Tuning an antibody against Ferredoxin-1

The starting design is an antibody Fv whose heavy chain (HC) and light chain (LC) sit against an acidic, loop-rich face of Ferredoxin-1 from Actinomycetota.

Target: MAKTHRVTFKKSGITIEVAEDEYILEKAEEAGMDLPYDCRSGTCTTCMQRCLEGEVDQDLAFAISDEELEEGYRLICIGSPLSDVTLDA

Starting design: VH: EVQLVESGGGLVQPGGSLRLSCAASGFIFHKYQMNWVRQAPGKGLEWVGEIQPKLFDYTTHYAESVKGRFTISRDDSKNSLYLQMNSLKTEDTAVYYCARRHGRRRGRRGGRNIEAPWGQGTTVTVSS VL: DIVMTQTPLSLSVTPGQPASISCKSSQSVQLHPNLNFLNWVLQKPGQSPQRLIYEASYRFSGVPDRFSGSGSGTDFTLKISRVEAEDVGVYYCMQDLSPPTFGQGTKLEIK

Predicted structure:
Amino acid sequence: MAKTHRVTFKKSGITIEVAEDEYILEKAEEAGMDLPYDCRSGTCTTCMQRCLEGEVDQDLAFAISDEELEEGYRLICIGSPLSDVTLDA
Amino acid sequence: EVQLVESGGGLVQPGGSLRLSCAASGFIFHKYQMNWVRQAPGKGLEWVGEIQPKLFDYTTHYAESVKGRFTISRDDSKNSLYLQMNSLKTEDTAVYYCARRHGRRRGRRGGRNIEAPWGQGTTVTVSS
Amino acid sequence: DIVMTQTPLSLSVTPGQPASISCKSSQSVQLHPNLNFLNWVLQKPGQSPQRLIYEASYRFSGVPDRFSGSGSGTDFTLKISRVEAEDVGVYYCMQDLSPPTFGQGTKLEIK
């Protein structure tokens, strides 16, 4: 079974559990959150959120630039936690 | 290691049906868009169709040449991709490959996730 | 559909010499300046296709550095700096911005 991590949304104060093989956006929506999205394929940046702590898999994040990744931005529609994560959302 | 293994090919008459399978391993199958691609004898590669992951409601798209006759499905619990081919024509004779979309170059799982080999293919022959 | 046009459709190369293949798309396959949905695929004789290049210019794992890709928007090039006998086969460009489409293929032979 895939390892599960805590994903905390700092602005809303919500914490959810997301496995390394699950998408953060989908799990947040299942928990009742209303977060931005559009393409859900990694080819737009509408689901972009700033990651304050932790690591998020971005293997499918085609639209985000290397510079945005270095600044801590992550596409959460196709992103999975690789550690406990805090997002500025 | 990423592996894709196609099966279910064979000889079928025009108007017949056939179901192809693709067994996937070595990656998190349910995260990825999957594709079917075919190659007729002596011809180039032709995209057949795609199926999105669950996050995108398993939405499918097809090449015009197969639309309405072919159906792509997947079973994420079995790491399997399927192609149901109905109303087959001689023009559908080809080697059929399943393929995964490659990952982004700077993903956390790097080289493993950017590896996107094709399967060995399964041959479909439509002939009277 | 986005039409992919390759030139030349075949080439014969002396071992050790360079080779170059052009691919043009009927529409831009560029999402933004650093992201082009353009891939190169090699099919060696009797084998299934194997991927060489993604995002126009990045080699897949295990692909020798004599292979390089370049270009953006609608105009792309695959270069082999020094052709080896194992490079024989058919090279396809493929876009995956929209429903994937392939070029016609370029057959590379050793002379």
């Amino acid at each position: 079974m895939a390892k599960t991590h805590r994903v905390t949304f700092k602005k809303s104060g919500i914490t959810i559990e997301v496995a390394e093989d699950e998408y953060i956006l989908e799990k947040a929506e299942e928990a009742g959150m209303d977060l931005p999205y559009d393409c859900r394929s990694g080819t737009c940046t509408t689901c972009m959120q700033r990651c304050l702590e932790g690591e998020v898999d971005q293997d499918l994040a085609f639209a985000i630039s290397d510079e945005e990744l270095e600044e801590g931005y992550r596409l959460i529609c196709i992103g999975s936690p690789l550690s406990d994560v805090t997002l500025d959302a | 290691e990423v592996q894709l293994v196609e099966s279910g090919g064979g000889l079928v008459q025009p108007g017949g049906s056939l179901r192809l399978s693709c067994a996937a391993s070595g990656f998190i199958f349910h995260k990825y868009q999957m594709n079917w691609v075919r190659q007729a004898p002596g011809k180039g590669l032709e995209w057949v169709g795609e199926i999105q992951p669950k996050l995108f409601d398993y939405t499918t798209h097809y090449a015009e040449s197969v639309k309405g006759r072919f159906t792509i499905s997947r079973d994420d619990s079995k790491n399997s991709l399927y192609l149901q081919m109905n109303s087959l024509k001689t023009e559908d004779t080809a080697v059929y490959y399943c393929a995964r979309r490659h990952g982004r170059r700077r993903g956390r799982r790097g080289g493993r996730n950017i590896e996107a080999p094709w399967g060995q293919g399964t041959t479909v022959t439509v002939s009277s | 559909d986005i039409v992919m046009t390759q030139t030349p459709l075949s080439l014969s190369v002396t071992p050790g010499q360079p080779a170059s293949i052009s691919c043009k798309s009927s529409q831009s396959v560029q999402l933004h300046p650093n992201l082009n949905f353009l891939n190169w695929v090699l099919q060696k004789p009797g084998q299934s296709p194997q991927r060489l290049i993604y995002e126009a210019s990045y080699r897949f794992s295990g692909v020798p550095d004599r292979f390089s890709g370049s270009g953006s928007g609608t105009d792309f090039t695959l270069k082999i700096s020094r052709v080896e006998a194992e490079d024989v086969g058919v090279y396809y460009c493929m876009q995956d911005l929209s429903p994937p489409t392939f070029g016609q293929g370029t057959k590379l032979e050793i002379k």

Numbering runs sequentially along each chain, and residues without an HC or LC label are the target's. CDR-H1 and CDR-H2 lie around D21 and Y23, the arginine-rich CDR-H3 runs from D57 to E70, and CDR-L1 covers F62 and A63. All structures and outcomes here are computed estimates, not measurements.

1. Problem: Does G to P at HC position 103, with I to K at HC position 114, favour binding? Solution: It is predicted to, and this candidate becomes the current lead. HC P103 rests against D59, which glycine only grazes, and the HC R109 backbone gains a hydrogen bond to E55. HC position 114 makes no lasting contact either way. Proline may steady the loop, or lysine's charge may suit the acidic surface.

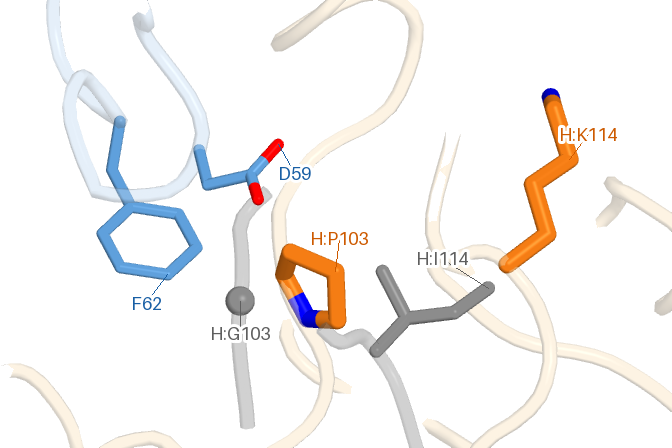
G to P at HC position 103 and I to K at HC position 114, with old side chains gray, new ones orange and target D59 and F62 blue. Here and below, any dashes link polar atoms that lie close in one sampled model; the text goes by what most predictions agree on, which may be fewer bonds.

2. Problem: Do Y to R at HC position 32 and R to K at HC position 104 strengthen binding? Solution: No, predicted binding gets far weaker. In the current lead, HC Y32 touches L60 and hydrogen-bonds to D59. HC R104 forms a salt bridge with D66 and hydrogen-bonds to the backbones of D59, A61 and I64. The candidate cannot be placed reliably, so its contacts are unknown.

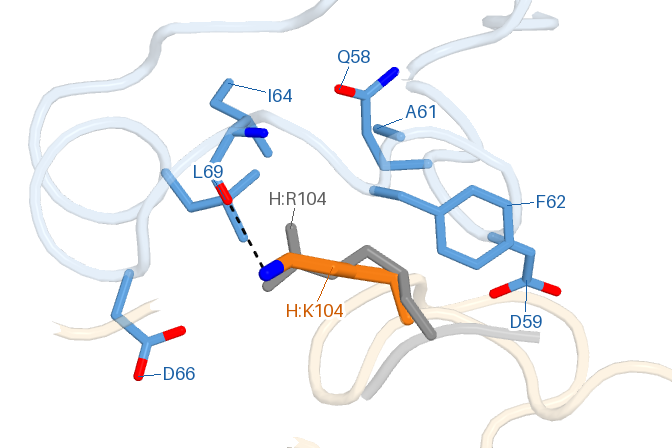
R to K at HC position 104, with target D59, A61, I64 and D66.

3. Problem: Do R to Y at HC position 104 and G to A at HC position 107 make the binder less effective? Solution: Yes, far less, by prediction. Tyrosine lacks the charge that pairs with D66, and alanine may disturb the backbone hydrogen bond between HC G107 and Q58. Without a dependable pose, both explanations are tentative.

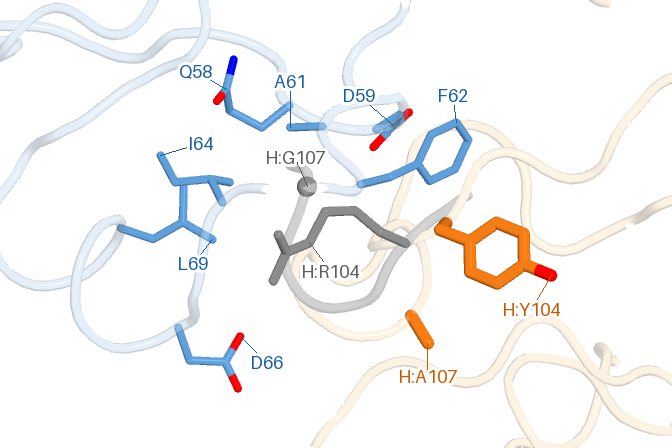
R to Y at HC position 104 and G to A at HC position 107, with target Q58, D59 and D66.

4. Problem: Do R to K at HC position 101 and R to T at HC position 106 improve on the current lead? Solution: No, computed binding is on a par, and neither is kept. HC K101 meets F62 as arginine does, while HC T106 gives up a salt bridge to E70. A new hydrogen bond from LC H32 to the I64 backbone may offset this and other CDR-H3 losses.

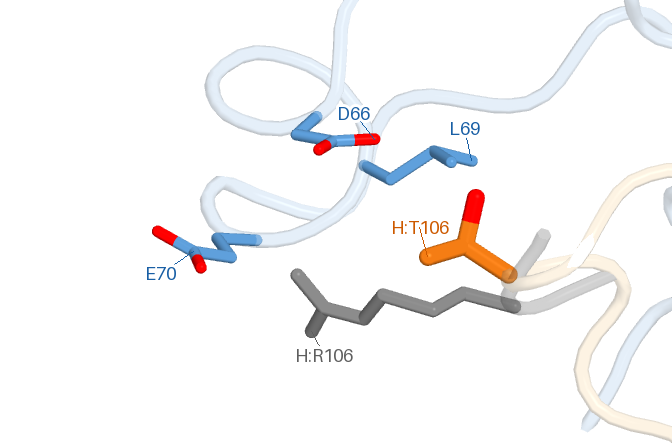
R to T at HC position 106, with target D66, L69 and E70.

5. Problem: Is R to D at HC position 105, with G to H at HC position 107, helpful, harmful or neutral? Solution: Harmful to predicted binding. Aspartate may be repelled by D66, the salt-bridge partner of HC R105, and histidine may crowd the loop near Q58. The modelled placement is too uncertain to tell.

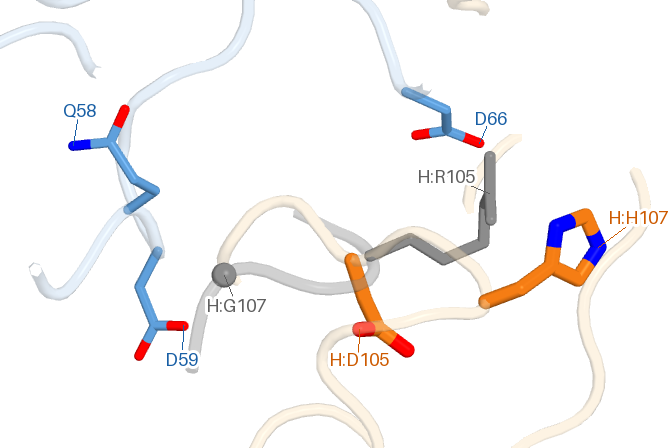
R to D at HC position 105 and G to H at HC position 107, overlaid on the earlier pose, with target Q58, D59 and D66.

6. Problem: How does a candidate with R to K at HC position 101 and F to L at LC position 37 bind? Solution: Far more tightly, by prediction, and it becomes the current lead. Both positions still touch F62. HC R106 adds a salt bridge to D66 and LC H32 settles against I64, though HC R104 loses its packing with A61. Smaller neighbours may accommodate F62 better. Candidate 4 carries the same lysine with another partner, so neither mutation's effect is isolated.

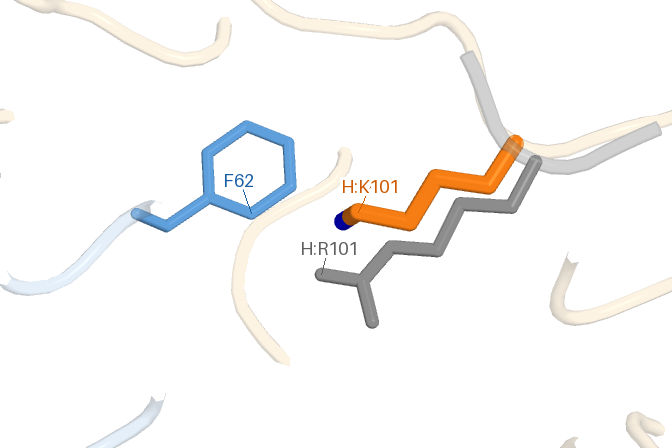
R to K at HC position 101, with target F62.

7. Problem: Do R to K at HC position 108 and H to F at LC position 32 favour binding? Solution: They strongly disfavour it in the model. HC R108 forms salt bridges with D57 and D59, whereas the shorter lysine holds no lasting contact. LC H32 hydrogen-bonds to the backbone from F62 to I64. Phenylalanine, lacking ring nitrogens, only leans on T43, F62 and A63.

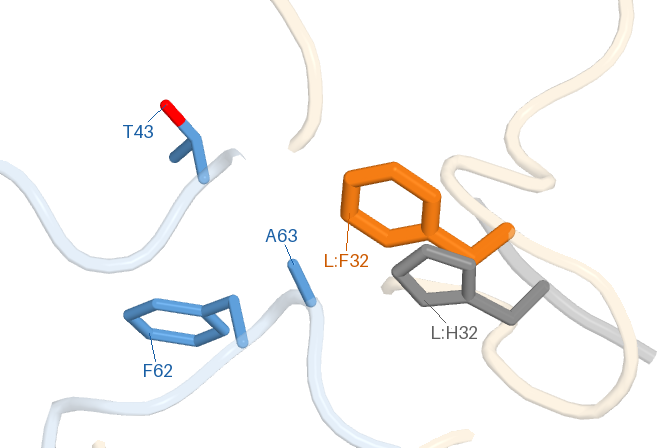
H to F at LC position 32, with the old binder overlaid on the new pose beside target T43, F62 and A63.

8. Problem: Do K to N at HC position 31 and G to M at HC position 107 strengthen binding? Solution: No, it is expected to weaken greatly. HC K31 pairs with D57 and hydrogen-bonds to S80 and the E20 backbone. Short, neutral asparagine probably cannot do all this, and methionine may distort the loop at Q58, but no trustworthy pose emerges.

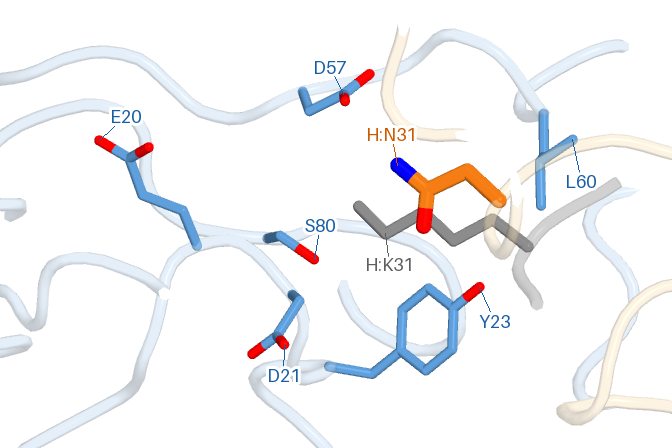
K to N at HC position 31, with target E20, D57 and S80.

9. Problem: Do L to I at LC position 37 and P to H at LC position 99 make the binder less effective? Solution: No, it is predicted to be more effective and becomes the current lead. LC I37 touches F62 as leucine does, and LC position 99 has no stable target contact before or after. The contacts do not explain the gain.

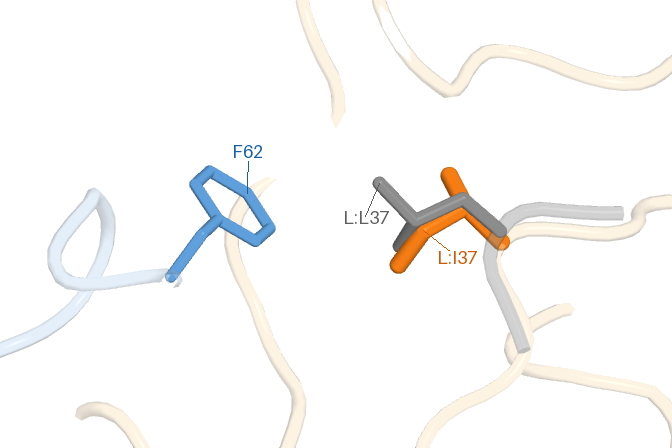
L to I at LC position 37, with target F62.

10. Problem: Do H to Y at HC position 30 and L to F at LC position 31 improve on the current lead? Solution: No, computed binding declines sharply. Both keep their contacts, with HC Y30 adding a hydrogen bond to the E22 backbone and LC F31 reaching T43. However, HC R108 loses its salt bridges to D57 and D59, which may outweigh these local gains.

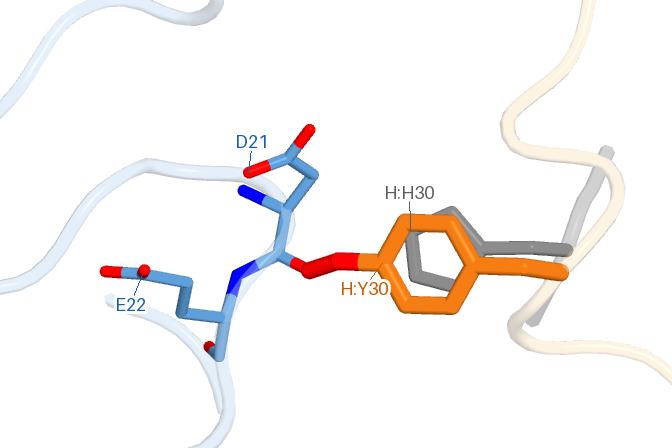
H to Y at HC position 30, with target D21 and E22.

11. Problem: Is P to S at HC position 103, with G to A at HC position 107, helpful, harmful or neutral? Solution: Very harmful to predicted binding. The pose shifts, HC S103 only brushes D59, and HC A107 lies against D66 instead of bonding to the Q58 backbone. HC K101 also leaves F62. A change in loop shape may be responsible.

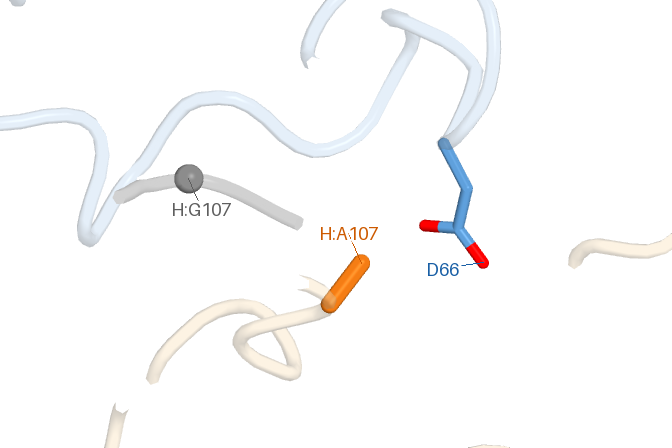
G to A at HC position 107, with the old binder overlaid on the new pose beside target D66.

12. Problem: How does a candidate with R to I at HC position 104 and G to R at HC position 107 bind? Solution: Far more weakly than the current lead, by prediction. Isoleucine cannot supply arginine's side-chain bonds to A61, I64 and D66, and an arginine replacing the glycine at Q58 apparently does not compensate. The new pose is uncertain.

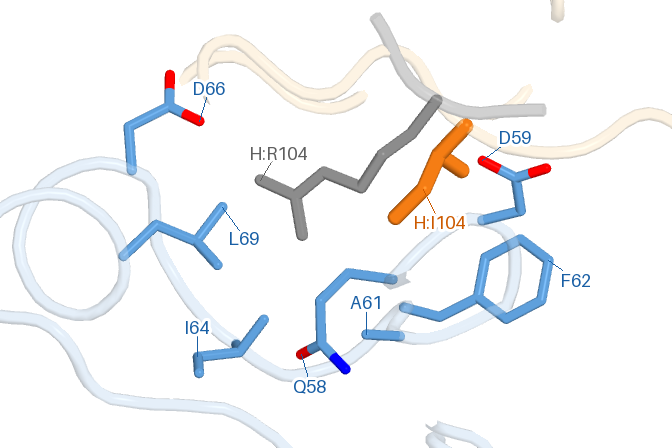
R to I at HC position 104, with target A61, I64 and D66.

13. Problem: Do R to K at HC position 104 and L to P at LC position 35 favour binding? Solution: They are computed to disfavour it heavily. HC K104 keeps hydrogen bonds to D59 and I64 but loses the A61 hydrogen bond and the D66 salt bridge, suggesting that charge cannot replace arginine's reach and branched tip. LC position 35 stays marginal, while CDR-H1 loses contacts with E20 and D21.

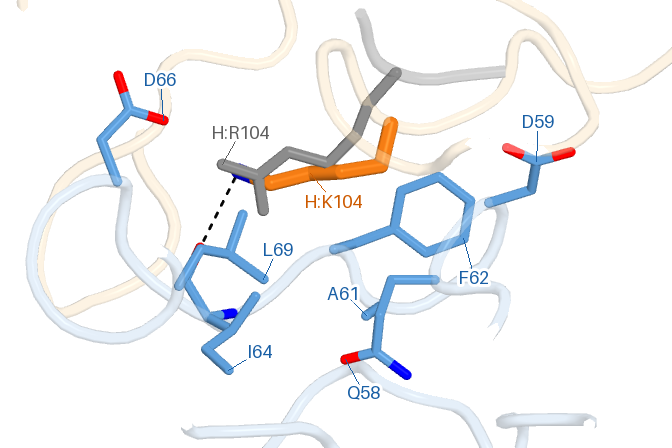
R to K at HC position 104, with target D59, A61, I64 and D66.

14. Problem: Do K to R at HC position 31 and R to D at HC position 108 strengthen binding? Solution: No, modelled binding gets much weaker. HC R31 still bonds to S80 and reaches the I78 backbone, but loses the D57 salt bridge. HC D108 puts a negative charge beside D59, probably turning attraction into repulsion.

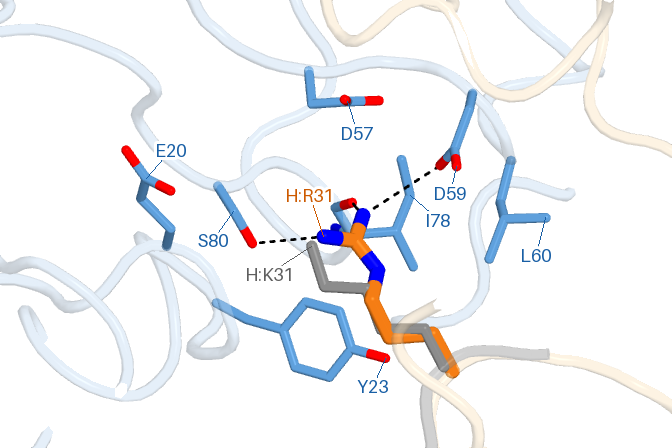
K to R at HC position 31, with target D57, I78 and S80.

15. Problem: Do R to L at HC position 106 and R to K at HC position 108 make the binder less effective? Solution: Yes, it is expected to be far less effective. HC L106 trades salt bridges with D66 and E70 for contact with Q58, and HC K108 again fails to hold D57 and D59. Either loss could contribute.

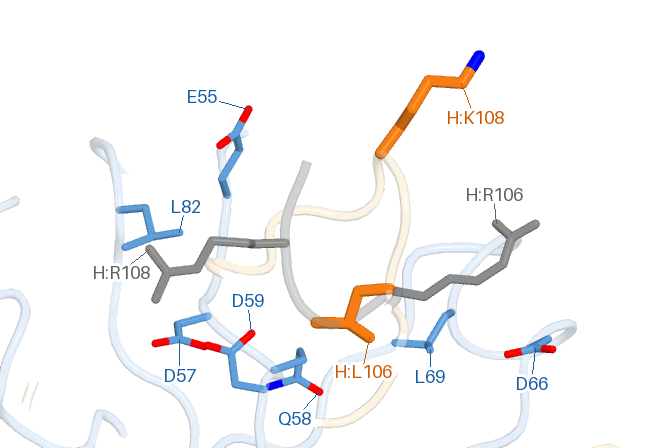
R to L at HC position 106 and R to K at HC position 108, with target D57, Q58, D59 and D66.

The best design overall is candidate 9, predicted to bind far better than the start through a confidently modelled interface. It carries HC K101, HC P103, HC K114, LC I37 and LC H99.

Final design: VH: EVQLVESGGGLVQPGGSLRLSCAASGFIFHKYQMNWVRQAPGKGLEWVGEIQPKLFDYTTHYAESVKGRFTISRDDSKNSLYLQMNSLKTEDTAVYYCARKHPRRRGRRGGRNKEAPWGQGTTVTVSS VL: DIVMTQTPLSLSVTPGQPASISCKSSQSVQLHPNLNILNWVLQKPGQSPQRLIYEASYRFSGVPDRFSGSGSGTDFTLKISRVEAEDVGVYYCMQDLSHPTFGQGTKLEIK

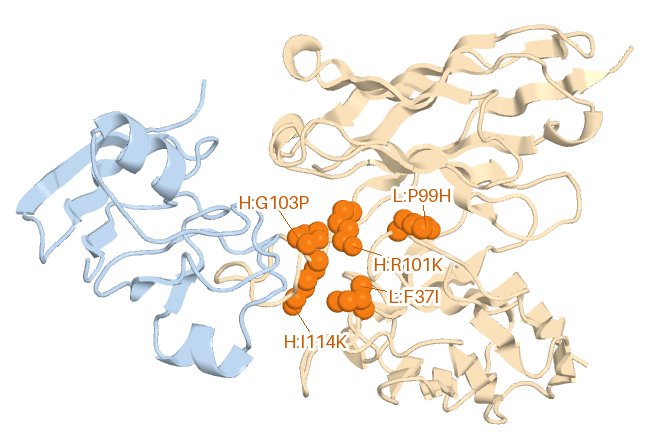
The final complex, with the target pale blue, the binder pale orange and side chains that differ from the start as orange spheres.

Mutations here come in pairs, so preferences at single positions are inferences. The predictions favour well-placed positive charges: HC K31 at D57, HC R104 at D66 and the nearby backbone, HC R108 at D57 and D59, and, less decisively, HC R106 at D66 and E70. They also favour HC P103 and HC G107 for loop shape, a hydrogen-bonding histidine at LC position 32, and HC K101 with an aliphatic LC residue 37 around F62. They argue against lysine at HC positions 104 and 108, acidic residues facing the target's acids, any side chain at HC position 107, and the pair of larger aromatics at HC position 30 and LC position 31.